The binder, an antibody Fv, covered a mostly helical surface of a HEPN domain protein from Desulfurococcaceae. Charged side chains from near both ends of the target chain lay there alongside hydrophobic ones from its middle and its C-terminal tip.

Target sequence: MSMEYVDLLRSRAKRYLESALNNLLSNRFDVAIVEAEIASQLALKALIAKIGFEPPRTHMVRQLFSFIIDNRLLPENMLNIIRNYVKKNREKLIILERARIVGQYGASDVDRDEAEIAVNTAREVLGVVEKLWEMVV

Starting Fv: VH: EVQLVESGGGLVQPGKSLKLSCEASGFTFSKSFMHWVRQAPGRGLESVAYISDDGYNKKYADAVKGRFTVSRDNAKNLLFLQMNILKSEDTAMYYCARSHKMRLYWGQGTMVTVSS VL: DIQMTQSPSSLPASLGDRVTINCQASQDIGDFLNWYQQKPGKAPKLLIYYASSLEDGVPSRFSGSGSGRDSSFTISSLESEDIGSYYCQQSDIPPWTFGPGTKLEIK

Structure prediction before any mutation:
Amino acid sequence: MSMEYVDLLRSRAKRYLESALNNLLSNRFDVAIVEAEIASQLALKALIAKIGFEPPRTHMVRQLFSFIIDNRLLPENMLNIIRNYVKKNREKLIILERARIVGQYGASDVDRDEAEIAVNTAREVLGVVEKLWEMVV
Amino acid sequence: EVQLVESGGGLVQPGKSLKLSCEASGFTFSKSFMHWVRQAPGRGLESVAYISDDGYNKKYADAVKGRFTVSRDNAKNLLFLQMNILKSEDTAMYYCARSHKMRLYWGQGTMVTVSS
Amino acid sequence: DIQMTQSPSSLPASLGDRVTINCQASQDIGDFLNWYQQKPGKAPKLLIYYASSLEDGVPSRFSGSGSGRDSSFTISSLESEDIGSYYCQQSDIPPWTFGPGTKLEIK
Repeated sequence: MSMEYVDLLRSRAKRYLESALNNLLSNRFDVAIVEAEIASQLALKALIAKIGFEPPRTHMVRQLFSFIIDNRLLPENMLNIIRNYVKKNREKLIILERARIVGQYGASDVDRDEAEIAVNTAREVLGVVEKLWEMVV
Repeated sequence: EVQLVESGGGLVQPGKSLKLSCEASGFTFSKSFMHWVRQAPGRGLESVAYISDDGYNKKYADAVKGRFTVSRDNAKNLLFLQMNILKSEDTAMYYCARSHKMRLYWGQGTMVTVSS
Repeated sequence: DIQMTQSPSSLPASLGDRVTINCQASQDIGDFLNWYQQKPGKAPKLLIYYASSLEDGVPSRFSGSGSGRDSSFTISSLESEDIGSYYCQQSDIPPWTFGPGTKLEIK
């Protein structure tokens, strides 16, 4: 994967998060949670590619984190950042992973609380990625 | 050879503005996170501002929030610090610093003196 | 912001002494801690990163240890060229904040 494409994935992740925040503020909760999920997976795929590995084809945020941990793609102190984050935030990450399907195909309207959890969790995921990005450059 | 050269310091009256520049060479500037750190005469080091490699994320020390703005021009390898509403307590040597693998590497600094 | 403290603030010592400077963070920062030396009129110079790793070209008499909230910096045998100020700095969460410094002087 070219470095130009890595930079593009990273930029897209940030654009999707901005759009998710705008849609949350505009009460378009179903769109907001879909965009939050997209932002999170693109950010993690960009990080994996930045450190020189092919991102797995999964869209599951916890599987992308596990790929980094289980293959020891980073030094141990950086892996501990990921381990601690995933451990503390398991339920929120599950909500985020399901957000694409819930937002596109769910039988009920997405409420504000669901949208806030998903968008805030995506903000946190992009924050973890940004911290790791600085550490590897 | 990695070099960071700060400029734009000088004597300025309280309430006025000043813009500092830092010219970077010897490394890929557009892939480096950058910091401004200051040191008042006879005092310790104090973080001022932080900017990510793509300019997306910025952080400021509480003492300068709302008054200072960090920015960068990756095409020209320049880092900036716009300082507005200067106060006497902003008098300090201002250092440009590159972070590389979580370590700061420093320029030589430019002196800012805020005095009547 | 993570607040950093150092002790002592001033440290007179004799040549050949073992010198230790302590640093504390307001929260757990893991091993994301650096030590810098600053000579009068000069920019700071990196000595130690990741709490205990020695920067290239730095003499082996310098060392660092610790993790979490507590770290220390040691000069095993003080030399005259080691006079200056020493700062710890957390590199965990921006803005990367500094301890207040320790001024090391030869008696």

Structures and outcomes alike were computed rather than measured, each effect reflecting how a predicted interface was rated. Numbering is sequential along each chain.

At the outset, VH K31 formed a salt bridge with target D7, while VH D53 and D54 met the basic pair of target R10 and K14. VH F33, Y50, S99 and M102 gathered with VL W96 around target E134. VL F32 rested on target N77, I81 and M135, and VL D92 paired with target K131.

## Mutant 1: VH 99

The first substitution was S to D at VH position 99, in CDR-H3, where the serine hydrogen-bonded to target E134. The result was a large predicted loss, and the starting design remained the incumbent. The mutant could not be placed reliably on the target. Probably a carboxylate repelled the glutamate to which the hydroxyl had donated a hydrogen bond.

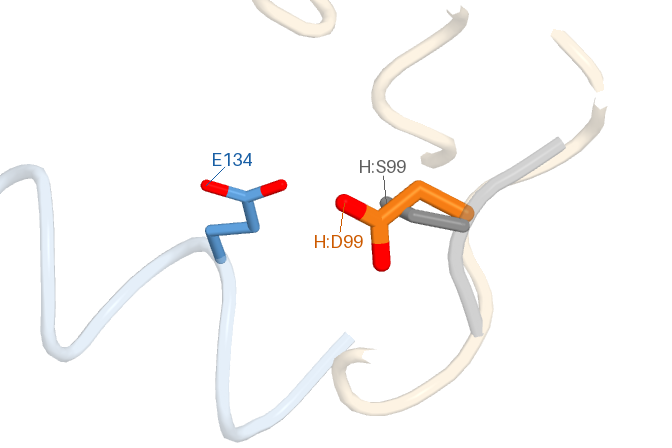
S to D at VH position 99 beside target E134, overlaid on the earlier pose, with the old side chain gray, the new one orange and the target blue. Each close-up shows one of several predicted models, with close polar atoms joined by dashes; the text goes by what most predictions agree on, which may be fewer bonds.

## Mutant 2: VH 56

In CDR-H2, Y to W at VH position 56 replaced a ring that lay against target K14 and E18 and hydrogen-bonded to the latter. The modelled interface improved, and this mutant became the incumbent. The tryptophan kept a hydrogen bond to E18 and packed against target K14, L17 and E130, while VH N57 let go of E130. The broader indole probably covered more nonpolar surface while still offering a donor.

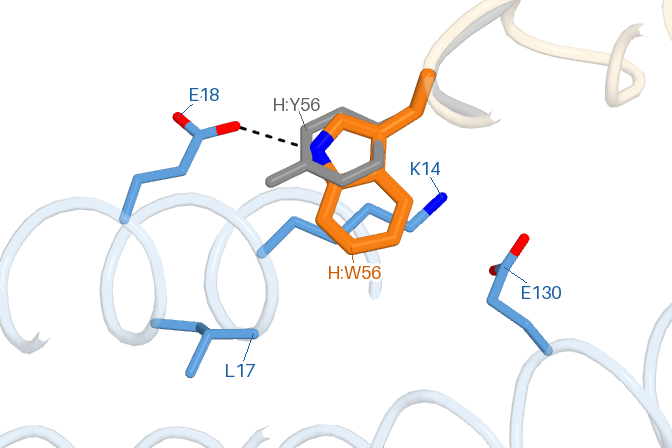
Y to W at VH position 56, with target K14, L17, E18 and E130.

## Mutant 3: VH 99

S to D at VH position 99 came up again, now alongside VH W56, with the serine only grazing target E134. This was a far poorer predicted binder and was discarded. Again no dependable pose emerged, suggesting that an acid was unwelcome here even when the serine made little contact.

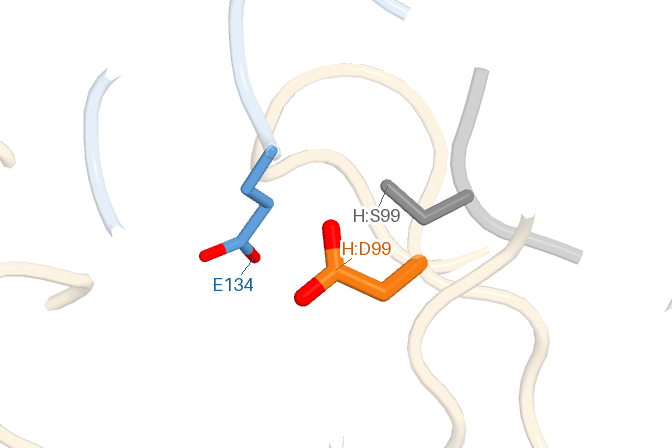
S to D at VH position 99, with target E134.

## Mutant 4: VH 52

S to I at VH position 52 enlarged a CDR-H2 residue that brushed target E130. The prediction was essentially unchanged, so the incumbent stayed. The isoleucine packed against E130, VH Y50 and N57 gained hydrogen bonds to it, and VH W56 settled against target E18. However, VH Y50 left target E134 and VH F33 left target V137, so the gains and losses may have cancelled.

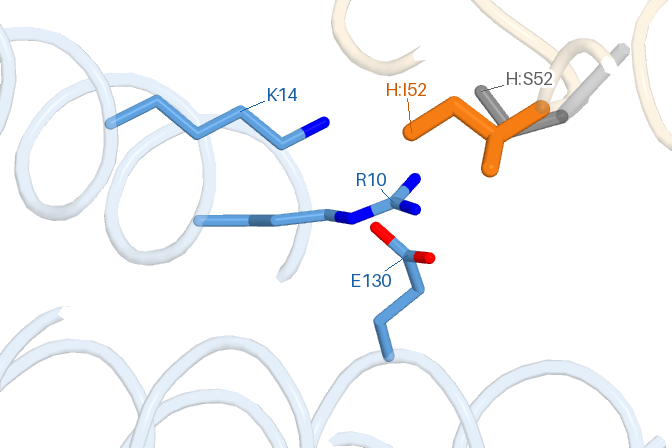
S to I at VH position 52, with target R10, K14 and E130.

## Mutant 5: VH 102

M to S at VH position 102 shortened a CDR-H3 side chain that rested on target E134 and M135. A predicted gain followed, and the serine was carried forward. It made only glancing contact with those two residues, but VH F33 regained its packing against target W133. The methionine may have crowded the site, although the contacts alone did not clearly explain the gain.

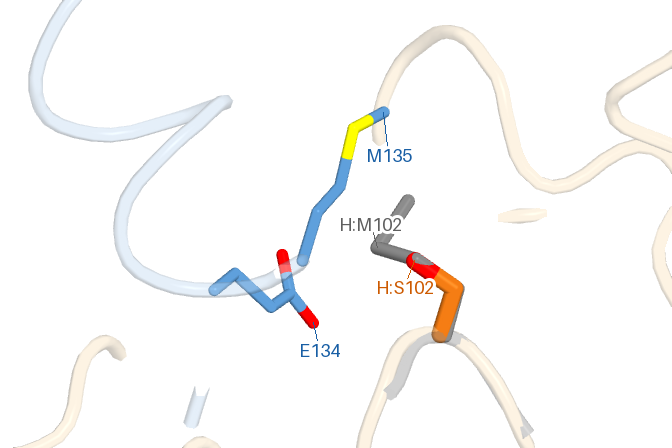
M to S at VH position 102, with target E134 and M135.

## Mutant 6: VH 32, 57 and 99, VL 94

This mutant combined S to Y at VH position 32, N to S at VH position 57, S to A at VH position 99 and P to L at VL position 94. Of the old residues, only VH S99 had a steady contact, a hydrogen bond to target E134. The combination was a better predicted binder, and all four substitutions entered the incumbent.

VH Y32 now lay against target V137, VH S57 skimmed target E130, and VH A99 scarcely reached E134. VL L94 made no lasting contact. VH S102 gained backbone and side-chain hydrogen bonds with E134, while VH F33 lost target W133 and V137, and VH K101 lost its backbone bond to V137. Plausibly S102 took over the polar role of S99 while the tyrosine covered the valine, but no single substitution could be credited.

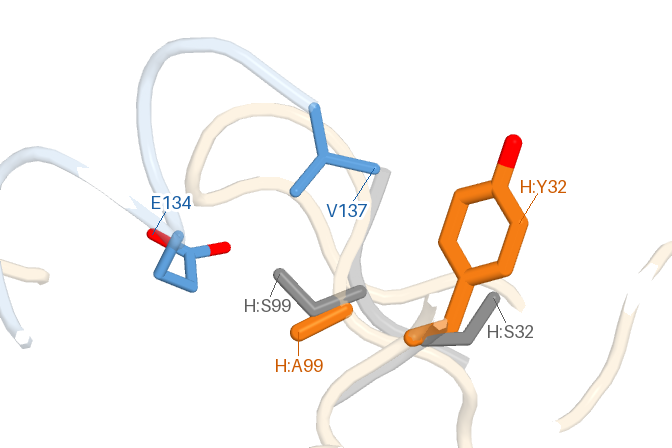
S to A at VH position 99 and S to Y at VH position 32, with target E134 and V137.

## Mutant 7: VH 52, VL 31, 32 and 92

S to Y at VH position 52 accompanied three VL substitutions: D to H at position 31, F to N at position 32 and D to E at position 92. The serine had lightly touched target E130. VL D31 had hydrogen-bonded to target N77, VL F32 had covered target N77, I81 and M135, and VL D92 had held target K131 through a salt bridge and a backbone hydrogen bond.

The modelled interface deteriorated sharply, and nothing was kept. With no reliable placement, the cause remained uncertain. Losing the phenylalanine's hydrophobic cover was one candidate, and crowding by the new tyrosine another.

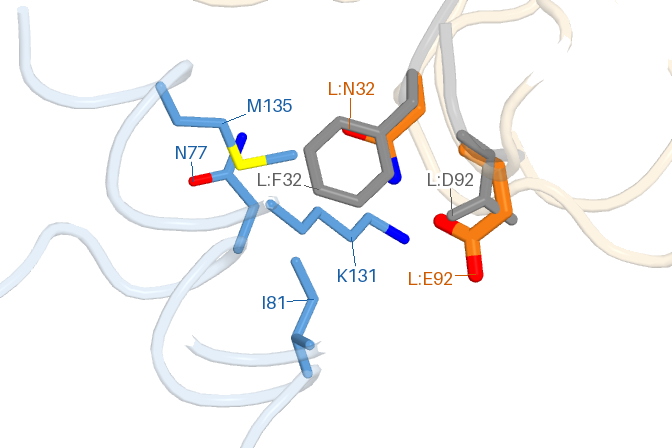
F to N at VL position 32 and D to E at VL position 92, overlaid on the earlier pose, with target N77, I81, K131 and M135.

## Mutant 8: VH 33

In CDR-H1, F to L at VH position 33 exchanged a ring lying against target E134 for a branched aliphatic group. The predicted loss was large, and the phenylalanine stayed. Leucine still packed against E134, but neighbouring VH Y32 lost target V137. The ring may have helped position the loop, though so modest a contact change hardly explained the size of the effect.

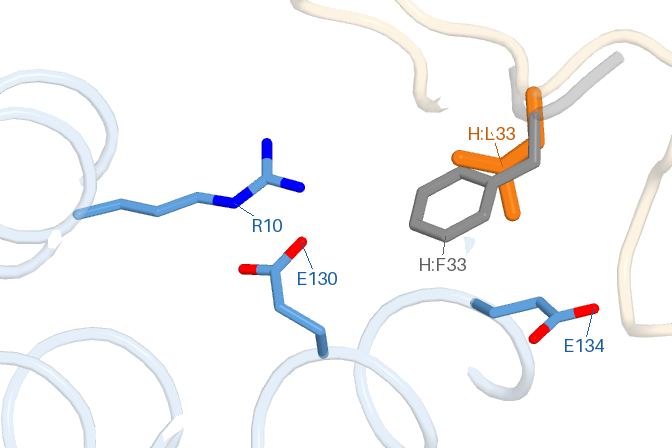
F to L at VH position 33, with target R10, E130 and E134.

## Mutant 9: VH 100

H to Q at VH position 100 altered a CDR-H3 residue that leaned on target V137 and hydrogen-bonded to its backbone. The modelled interface held about level, and the incumbent was retained. Glutamine only brushed target E134 and V137, which suggested that the histidine's contacts contributed little overall.

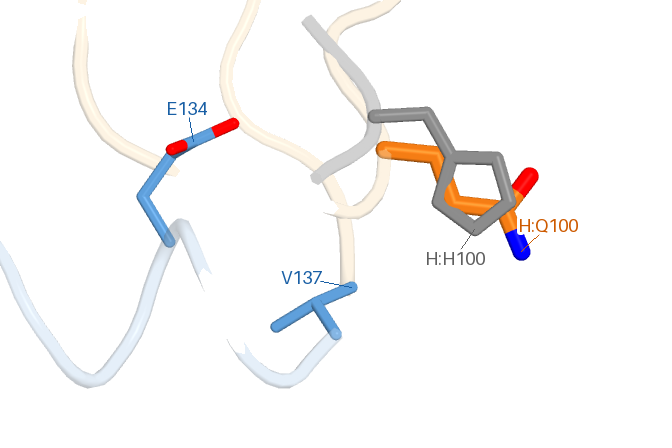
H to Q at VH position 100, with target E134 and V137.

## Mutant 10: VH 99

A to L at VH position 99 added bulk where alanine just reached target E134. It gave a much poorer predicted binder and was dropped. The leucine packed against E134, but VL W96 no longer did. A larger side chain here apparently made its contact at the tryptophan's expense.

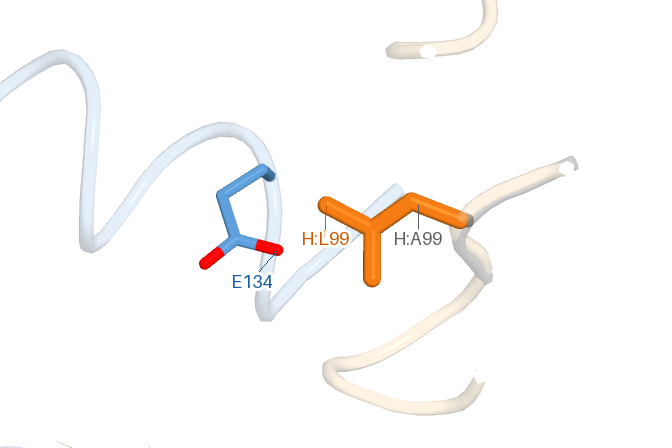
A to L at VH position 99, with target E134.

## Mutant 11: VH 53

D to Q at VH position 53 neutralized a CDR-H2 residue that formed a salt bridge with target R10 but also sat near the like charge of target E130. A heavy predicted loss left the incumbent in place. No trustworthy pose was found, and the attraction to R10 had probably outweighed any repulsion from E130.

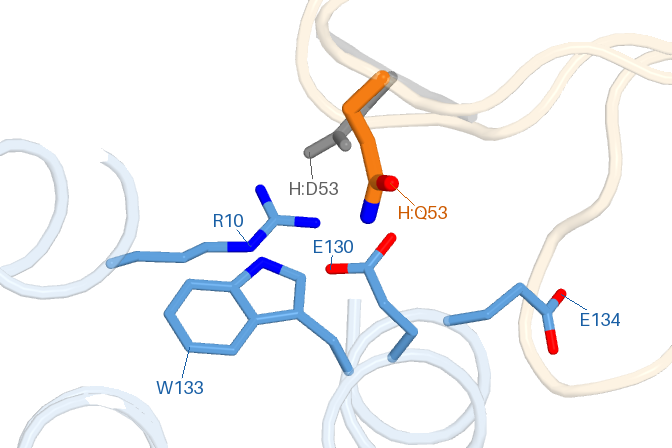
D to Q at VH position 53, overlaid on the earlier pose, with target R10, E130, W133 and E134.

## Mutant 12: VH 32 and 102, VL 31 and 96

VH received Y to K at position 32 and S to R at position 102, while VL received D to S at position 31 and W to F at position 96. VH Y32 had covered target V137, VL D31 had bonded to target N77, and VH S102 and VL W96 had both engaged target E134.

The modelled interface deteriorated greatly, and the set was rejected. In a shifted pose, VH R102 and VL F96 lay against target M135, with the arginine also bonding to its backbone. VH K32 and VL S31 had no steady partners, VL F32 slid from target N77 and I81 to P75, and VH W56 lost its bond to target E18. New bonds from VL D28 and D92 to N77 evidently did not compensate. Loosening the hold on E134 may have let the Fv slip, but the substitutions were not separated.

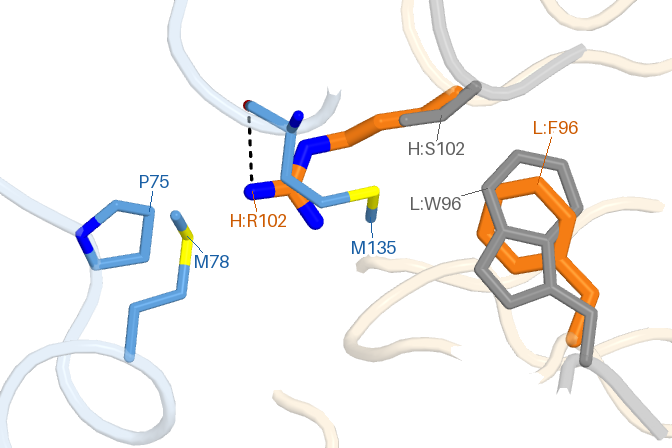
S to R at VH position 102 and W to F at VL position 96, with target P75, M78 and M135 and the old binder overlaid on the new pose.

## Mutant 13: VH 53

D to I at VH position 53 put a hydrophobic group in place of the aspartate that paired with target R10 near target E130. This mutant was a far poorer predicted binder, so the aspartate remained. Like glutamine, isoleucine yielded no settled pose, pointing to the missing charge as the likely common cause.

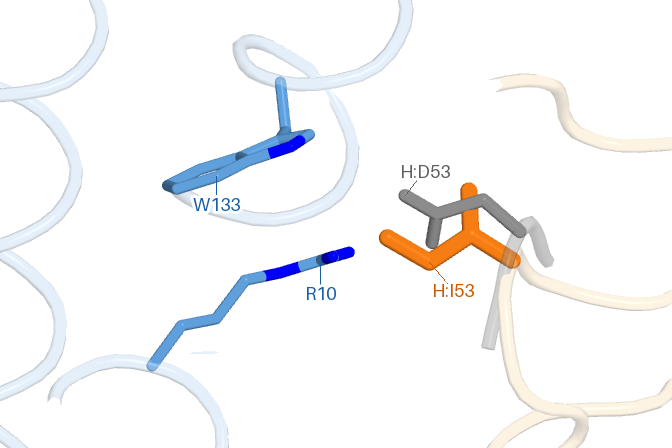
D to I at VH position 53, overlaid on the earlier pose, with target R10 and W133.

## Mutant 14: VH 32, 53 and 54, VL 92

The VH substitutions were Y to F at position 32, D to Q at position 53 and D to V at position 54, joined by D to S at VL position 92. The tyrosine had rested on target V137, and the aspartates had paired with target R10, K14 and K131, respectively.

Together they brought a large predicted loss, and the incumbent stood. The Fv adopted a different pose, with VH Q53 grazing target I51 and VL S92 making a backbone hydrogen bond with target N71. VH F32 and V54 had no steady contacts. The salt bridges had probably helped set the Fv's orientation, and the substitution at VH 53 had already been damaging alone.

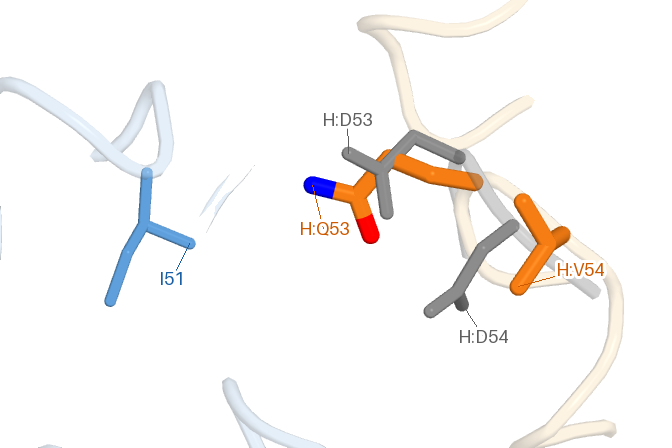
D to Q at VH position 53 and D to V at VH position 54, with target I51 and the old binder overlaid on the new pose.

## The resulting design

The best design was mutant 6, a far better predicted binder than the start, with a confidently modelled interface. It carried the new residues VH Y32, W56, S57, A99 and S102, and VL L94.

Final Fv: VH: EVQLVESGGGLVQPGKSLKLSCEASGFTFSKYFMHWVRQAPGRGLESVAYISDDGWSKKYADAVKGRFTVSRDNAKNLLFLQMNILKSEDTAMYYCARAHKSRLYWGQGTMVTVSS VL: DIQMTQSPSSLPASLGDRVTINCQASQDIGDFLNWYQQKPGKAPKLLIYYASSLEDGVPSRFSGSGSGRDSSFTISSLESEDIGSYYCQQSDILPWTFGPGTKLEIK

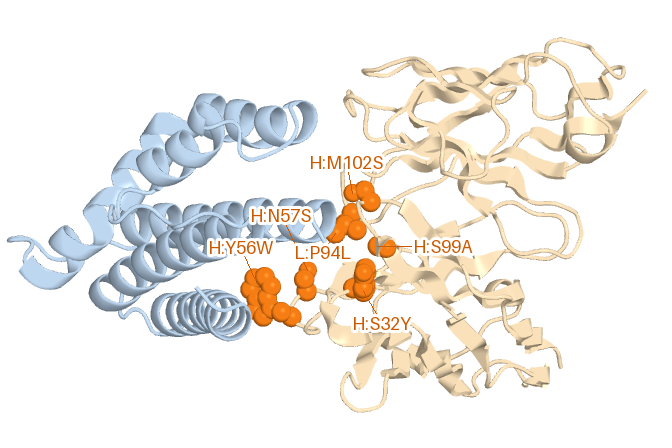
The whole final complex, with the target pale blue, the binder pale orange and the side chains that differ from the start as orange spheres.

The predictions favored acids facing the target's basic residues: VH D53 at R10, VH D54 at K14 and VL D92 at K131, although only D53 was tested alone. They also favored broad aromatics, most clearly VH W56 across target K14, L17, L126 and E130, with a hydrogen bond to E18, and VH F33 against target E134. Support for VL W96 on E134, VL F32 on target N77, I81 and M135, and VH Y32 on target V137 was less direct.

Beside target E134, the preferred CDR-H3 residues were small and uncharged: alanine or serine at VH 99 and serine at VH 102. The predictions argued against an acid or a bulky residue at VH 99, against neutralizing VH D53, and against trading the ring at VH 33 for leucine. Added packing brought no predicted gain when it cost an aromatic neighbour its hold on E134.